The target was phosphoribosylglycinamide formyltransferase from an unclassified Helicobacter.

Target sequence: MKIINLAILFSGNGGNLENIYKKLNSKEFGDIKINFPIAISSKYGAFGITRCSNIGLNCKILDYKENKINYDEKLINILKSYNIDLVILAGFMRILGDSFCSRFKALNIHPSILPLFKGANAIKESYESYMKIAGVSVHYVSNELDSGELIMQDIIYKIDGESLESFEDRIHALEYEIYPKAILKALNCKI

Starting nanobody, numbered sequentially along the chain: QVQLQESGGGLEQAGDSLRLSCAASGLTSSRYELGWFRQAPGKEREFVAYIDLSIGSPYYTNSVKGRFTISRDNAKNTVYLQMNSLKPEDTAVYYCARGRDNDSADLEESVRYWGQGTQVTVSS

This is the structural model for those sequences.
Amino acid sequence: MKIINLAILFSGNGGNLENIYKKLNSKEFGDIKINFPIAISSKYGAFGITRCSNIGLNCKILDYKENKINYDEKLINILKSYNIDLVILAGFMRILGDSFCSRFKALNIHPSILPLFKGANAIKESYESYMKIAGVSVHYVSNELDSGELIMQDIIYKIDGESLESFEDRIHALEYEIYPKAILKALNCKI
Amino acid sequence: QVQLQESGGGLEQAGDSLRLSCAASGLTSSRYELGWFRQAPGKEREFVAYIDLSIGSPYYTNSVKGRFTISRDNAKNTVYLQMNSLKPEDTAVYYCARGRDNDSADLEESVRYWGQGTQVTVSS
């Protein structure tokens, strides 16, 4: 049995953080067992910190505004002390530079069918587009925004007359379904 | 349009109980994030209780843990805040809040719809 250590980085509400933790933590998948020794918030007061406390996930705060100088180096040093095999971004609002990306593999989820609708407004842009489908993408992090090798994508069909709010709910539900599966795929788990 | 209507506020004695209700209309989904915030006179609005409908986990601010319970009735599209063992410090306007699941935003920033508020007053 091999122990695989994952870290979660977040900046906000942490819905994907809690979902991933509950579905994967201390569970066995083939010959591996997944643990989450640490989650790191880039922001004081992020509700994800409260989620971590509630679910028993060890959480540290490395506030970006207080640690702008050498942020990536400080982050690397924390993660090295926990022997992290894969880093999971769950609403993490900082771009990670070359030094981080050379040291750690990291995953990100984006609420569009990449390479379409990169950036912060992906859900709204997908909703307003003339396309008949929308979806989510999980990819390896690179030093370029919403770029890197794709691991998994999945789609929904758009519904005529659907509100933006209902559409956003369906996209987030798809994120909750796909992100744990994509993590397992990145770890080469046979499920 | 989504509209939120709070009810159940009033005047209570310390130690008593009160149940707030928030009925929603105009919703196209029952899976919105649900919460209660409150604002005491001269203070900033603060988080009270939140339920993540996708995961089903309830959350409470520390000062109300063990005393308040958030719950919902899916059939009526209504959320409740059961407030037991009331204290004078619970005196505030209570706001119902509905929001989207949004990983990167703060909880209050995720709120899309606010109710108009209901006054809860607890005398010592």
């Amino acid at each position: 049995m091999k122990i695989i250590n994952l870290a979660i980085l977040f900046s906000g509400n942490g819905g994907n953080l809690e979902n991933i933790y509950k579905k994967l933590n201390s569970k066995e998948f083939g010959d591996i067992k997944i643990n989450f020794p640490i989650a790191i918030s880039s922001k004081y007061g992020a509700f994800g910190i409260t989620r971590c406390s509630n679910i028993g996930l060890n959480c540290k705060i490395l506030d970006y505004k207080e640690n702008k100088i050498n942020y990536d180096e400080k982050l690397i040093n924390i993660l090295k002390s926990y022997n992290i095999d894969l880093v999971i971004l769950a609403g993490f609002m900082r771009i990670l530079g070359d030094s981080f990306c050379s040291r750690f593999k990291a995953l990100n989820i984006h609420p569009s069918i990449l390479p379409l609708f990169k950036g912060a407004n992906a859900i709204k842009e997908s909703y307003e587009s003339y396309m008949k489908i929308a979806g989510v993408s999980v990819h390896y992090v690179s030093n370029e925004l919403d770029s890197g090798e794709l691991i998994m994508q999945d789609i929904i069909y758009k519904i005529d007359g659907e509100s933006l709010e209902s559409f956003e709910d369906r996209i987030h539900a798809l994120e909750y379904e796909i992100y744990p599966k994509a993590i397992l795929k990145a770890l080469n788990c046979k499920i | 349009q989504v509209q939120l209507q709070e009810s159940g506020g009033g005047l209570e004695q310390a130690g008593d109980s009160l149940r707030l209700s928030c009925a929603a209309s105009g919703l196209t989904s029952s899976r919105y994030e649900l919460g209660w915030f409150r604002q005491a006179p001269g203070k900033e609005r603060e988080f009270v209780a939140y339920i993540d409908l996708s995961i089903g986990s309830p959350y409470y601010t520390n000062s109300v843990k063990g005393r308040f319970t958030i719950s919902r009735d899916n059939a009526k599209n209504t959320v409740y805040l059961q407030m037991n063992s009331l204290k004078p410090e619970d005196t505030a306007v209570y706001y119902c809040a509905r929001g989207r699941d949004n990983d990167s935003a703060d909880l209050e920033e995720s709120v899309r719809y606010w109710g108009q508020g209901t006054q809860v007053t607890v005398s010592s």

All structures and effects described here were predicted, and none was measured.

The first design made the substitution S57->L in the binder's CDR2, where serine hydrogen-bonded to target E18 and K22. Predicted affinity fell sharply, and the starting nanobody remained the parent sequence. No reliable binding pose emerged, possibly because a leucine side chain cannot hydrogen-bond to either charged residue.

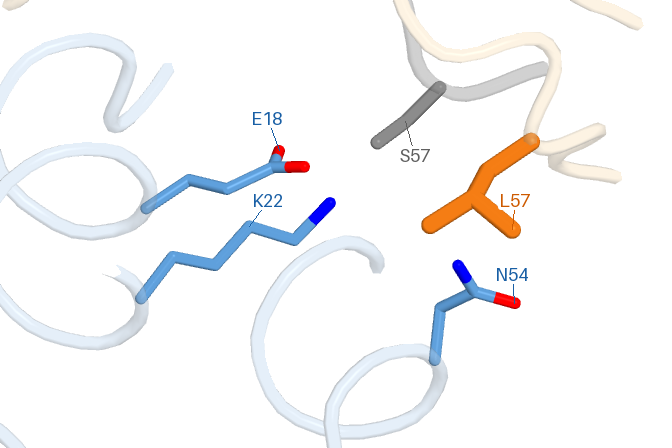
S57->L beside target E18, K22 and N54, with the old side chain gray, the new one orange and target residues blue. Each close-up shows one of several predicted models, with close polar atoms joined by dashes; the text follows the consensus of the predictions, so the two can differ.

D103->Y replaced a CDR3 aspartate that hydrogen-bonded to target N16 and the backbone of N13, G15 and N16, although it lay near the like-charged target E175. Predicted affinity was lower, and the substitution was dropped. The complex could not be modelled with confidence. A small carboxylate probably suited these backbone groups better than a bulky ring did.

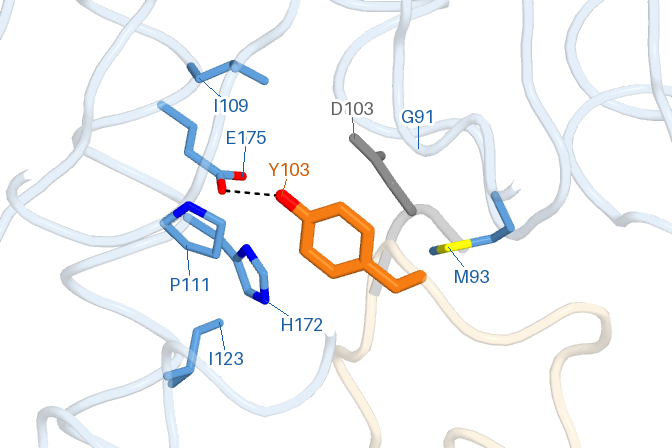
D103->Y with target G91, M93, H172 and E175.

Two CDR3 substitutions came together in D101->Y and A105->L. D101 had hydrogen-bonded to target Y176 and, through its backbone, to H172, while A105 shared a backbone hydrogen bond with target N13. Predicted affinity rose, and this design became the parent sequence. Both backbone bonds persisted, and Y101 packed against target H172 and Y176. Elsewhere, binder D106 gained a hydrogen bond to the backbone of target F47, and binder Y32 lost contact with target E165. Packing among aromatic rings plausibly helped, but neither substitution was tested alone.

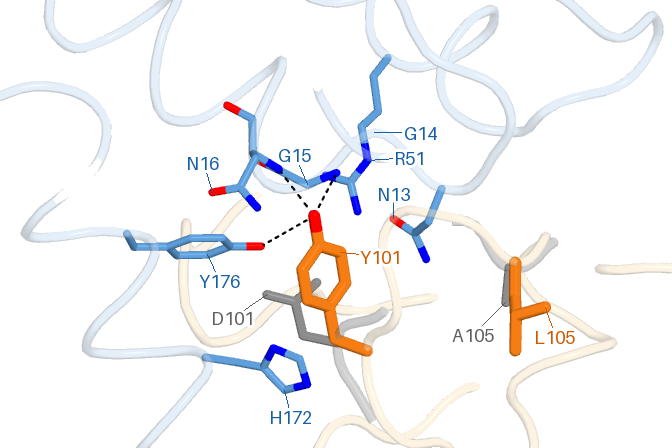
D101->Y and A105->L with target N13, N16, H172 and Y176.

R98->N and L107->W, also in CDR3, changed an arginine salt-bridged to target E165 and a leucine resting on target F47. Predicted affinity was far lower than for the parent sequence, and neither was kept. The binder had no dependable placement. Loss of the charge pair, crowding by tryptophan or both could have been responsible.

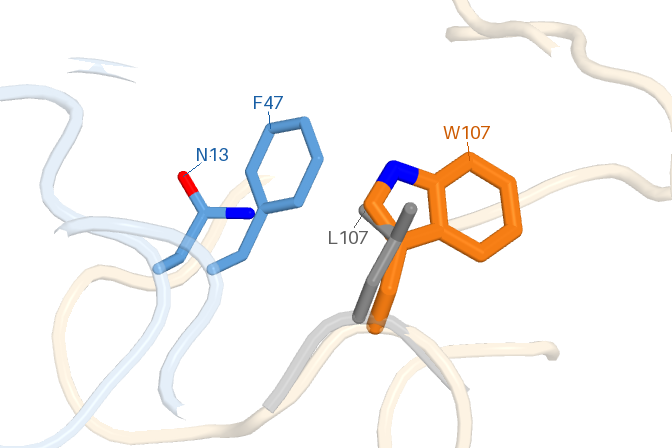
L107->W with target N13 and F47.

The next design combined Y59->S in CDR2 with E109->P in CDR3. Y59 had hydrogen-bonded to target E18 and lain against target F47, T50, R51 and N54, whereas E109 had no lasting target contact. A large fall in predicted affinity ruled the pair out. The pose was uncertain, but serine would have given up the ring's broad packing, and proline may have distorted the loop.

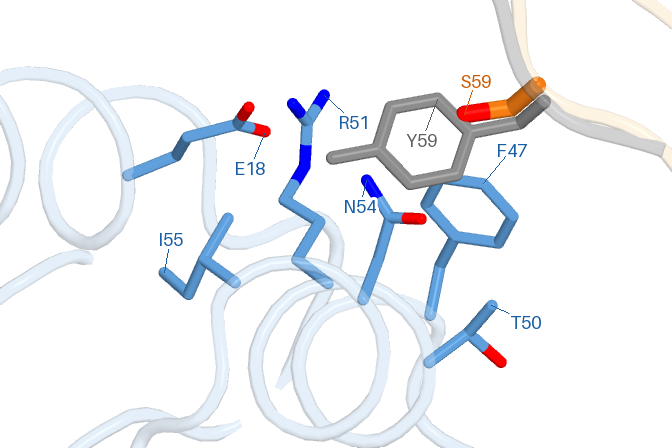
Y59->S, laid onto the earlier design's pose, with target E18, F47, T50, R51 and N54.

R31->K in CDR1 was paired with L105->I in CDR3. The arginine had packed against target A173, and the leucine held the backbone bond to target N13. Predicted affinity fell, so the parent sequence stood. K31 only grazed target D169 and A173, while I105 kept the backbone bond. Lysine's shorter reach or isoleucine's branching near the backbone might have mattered, but their effects could not be separated.

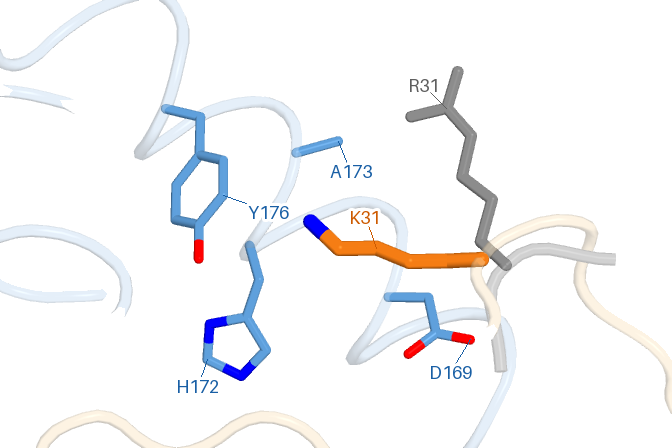
R31->K with target D169, H172, A173 and Y176.

L34->M in CDR1 and P58->I in CDR2 altered residues with no consistent target contact. Predicted affinity was higher, and both entered the parent sequence. Neither new side chain engaged the target steadily, and binder Y113 lost its hydrogen bond and packing with target E165. The contacts did not explain the gain, though an effect on the nanobody's own packing or loop shape was possible.

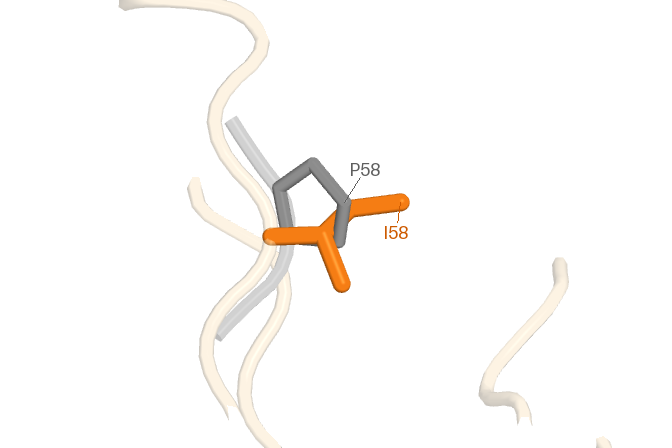
P58->I, with no target residue near enough to be drawn.

In CDR3, S104->L replaced a serine lying against target M93. This lowered predicted affinity and was not carried forward. Leucine packed against target G91 instead. Binder R100 gained a salt bridge to target E168, binder Y101 traded its hydrogen bond to target N16 for contacts with N13 and G15, and binder Y50 lost its hydrogen bond to target R51. The rearrangement may have cost more than it returned.

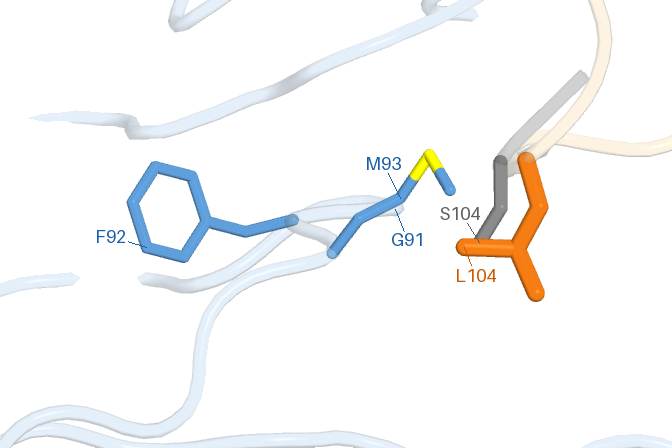
S104->L with target G91, F92 and M93.

Y113->H changed a residue at the end of CDR3 that by then only brushed target E165. Predicted affinity was about the same, and the parent sequence kept tyrosine. Histidine made an equally marginal contact, suggesting that this position contributed little.

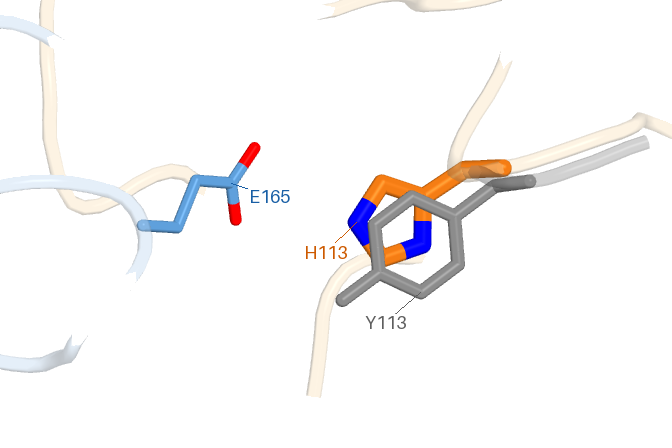
Y113->H beside target E165.

Y59->F removed the hydroxyl from the CDR2 tyrosine that hydrogen-bonded to target E18 and packed against target F47, T50, R51 and N54. Predicted affinity hardly moved, and Y59 stayed. Phenylalanine still covered target F47, R51 and N54, although the bond to E18 was gone, as was that between binder Y50 and target R51. The ring therefore appeared to matter more than the hydroxyl.

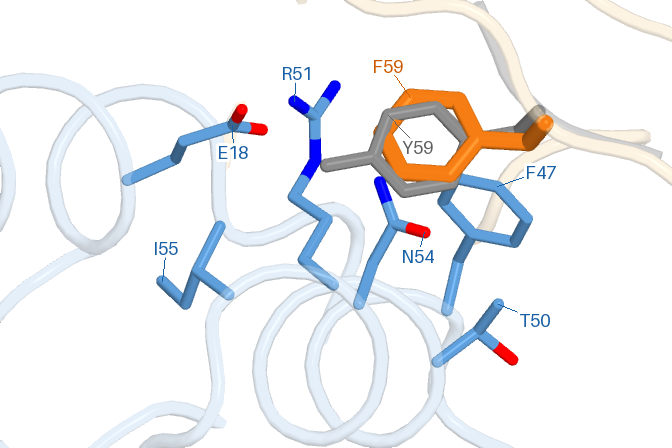
Y59->F with target E18, F47, T50, R51 and N54.

S57->W and Y59->E together replaced the serine bonded to target E18 and K22 and the tyrosine spanning target E18, F47, T50, R51 and N54. Predicted affinity fell steeply, and the design was discarded. No trustworthy pose was found. Tryptophan may have been too large for the serine's polar site, and glutamate would have removed the ring at 59 while bringing negative charge near target E18.

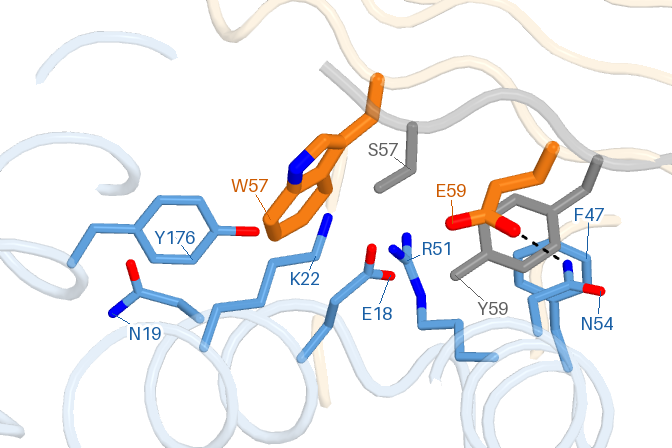
S57->W and Y59->E with target E18, K22, F47, R51 and N54.

Another CDR3 design joined Y101->H with L105->F. In the parent sequence, Y101 hydrogen-bonded to target N16 and E175 and packed against H172 and Y176, while L105 made the backbone bond to target N13. Predicted affinity was lower, and neither substitution was retained. H101 contacted target G15, H172 and Y176 but lacked the bonds to N16 and E175. F105 kept its backbone bond, and binder S104 lost contact with target M93. Histidine may have been too short to span the site, though phenylalanine could also have contributed.

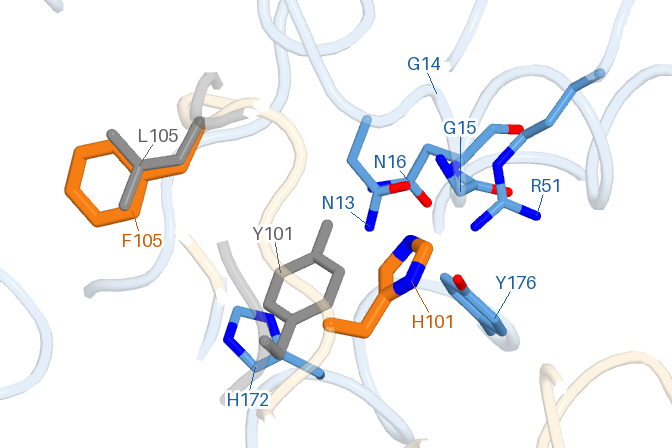
Y101->H and L105->F with target N13, G15, N16, H172 and Y176.

I55->L reshaped a CDR2 side chain nestled among target G15, E18, N19, K22 and Y176. Predicted affinity rose, making this the new parent sequence. Leucine retained the packing against target E18, N19 and Y176, and its backbone hydrogen-bonded to K22. Binder R100 also gained a salt bridge to target E168. Moving the branch point away from the backbone probably let the loop settle more favorably against the target helix.

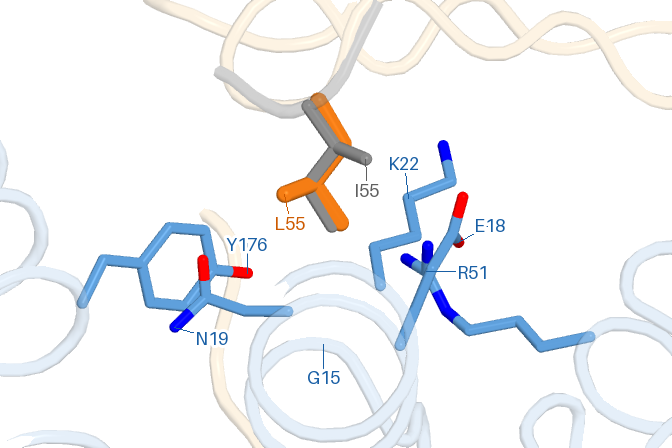
I55->L with target G15, E18, N19, K22 and Y176.

S110->A changed a CDR3 serine without a persistent target contact. Predicted affinity held about level, so the parent sequence was unchanged. Alanine found no steady partner either, and the hydroxyl seemed dispensable.

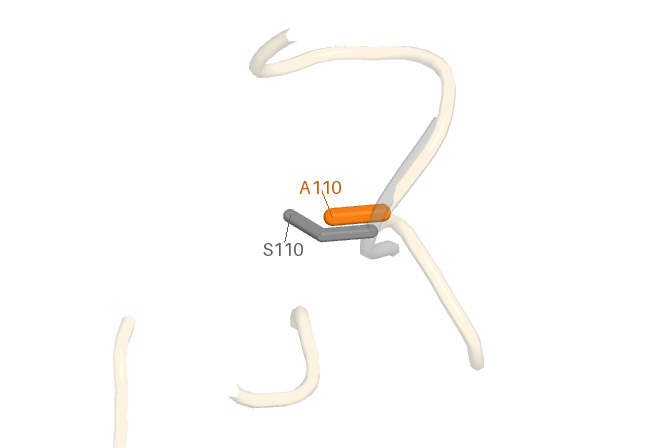
S110->A, with no target residue close enough to show.

In CDR1, Y32->K replaced a tyrosine that packed against target E165 and hydrogen-bonded to E168. There was little change in predicted affinity, and tyrosine was retained. Lysine only skimmed target D169, and the salt bridge from binder R100 to target E168 disappeared. New contacts from binder S29 to target S166 and from binder Y101 to target E175 may have offset those losses.

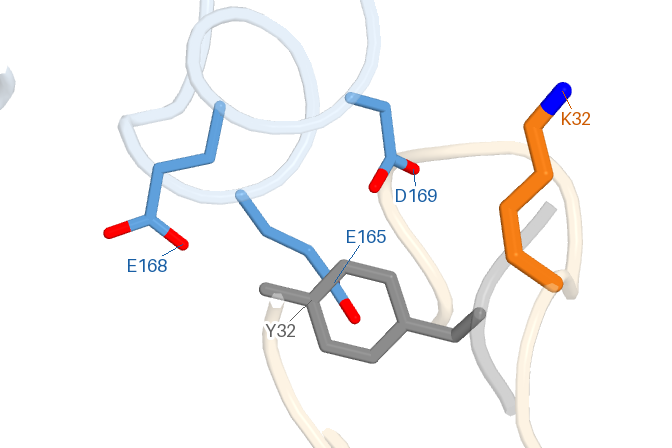
Y32->K with target E165, E168 and D169.

S104->Y put an aromatic ring in place of the CDR3 serine touching target M93. Predicted affinity was similar to that of the parent sequence, which kept serine. Tyrosine packed against target G91, F92 and M93 without a net benefit. Bulk alone thus seemed not to explain the earlier fall with leucine, which, unlike tyrosine, had lost the contact with target M93.

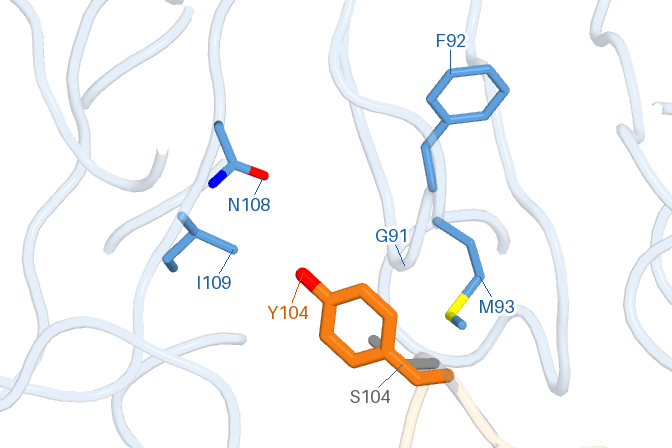
S104->Y with target G91, F92, M93, N108 and I109.

The best design overall carried L34->M, I55->L, P58->I, D101->Y and A105->L, and its predicted affinity was far higher than that of the starting nanobody. Its interface was modelled with confidence.

Final sequence: QVQLQESGGGLEQAGDSLRLSCAASGLTSSRYEMGWFRQAPGKEREFVAYIDLSLGSIYYTNSVKGRFTISRDNAKNTVYLQMNSLKPEDTAVYYCARGRYNDSLDLEESVRYWGQGTQVTVSS

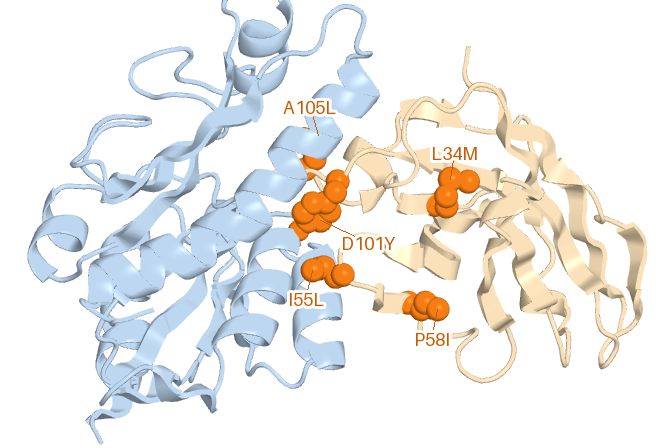
The whole final complex, with the target pale blue, the binder pale orange and side chains that differ from the start as orange spheres.

In the binder's CDR2, the predictions favored leucine at 55 against target E18, N19 and Y176, a small polar serine at 57 for target E18 and K22, and an aromatic ring at 59 over target F47, R51 and N54. In CDR3, they favored aspartate at 103 to hydrogen-bond with the target stretch from N13 to N16. Tyrosine at 101, against target H172 and Y176, was favored together with leucine at 105. Binder M34 and I58 were likewise supported only as a pair. Binder arginines 31, 98, 100 and 112 met the acidic target helix bearing E165, E168 and D169, while binder F47, Y50 and L107 gathered around target F47.

The predictions argued against leucine at binder positions 57 and 104 and tyrosine at 103. They also disfavored the paired substitutions that removed the ring at 59, replaced R98 and L107, or changed L105 along with R31 or Y101. The substitutions tried at 32, 110 and 113 were tolerated but offered no predicted gain.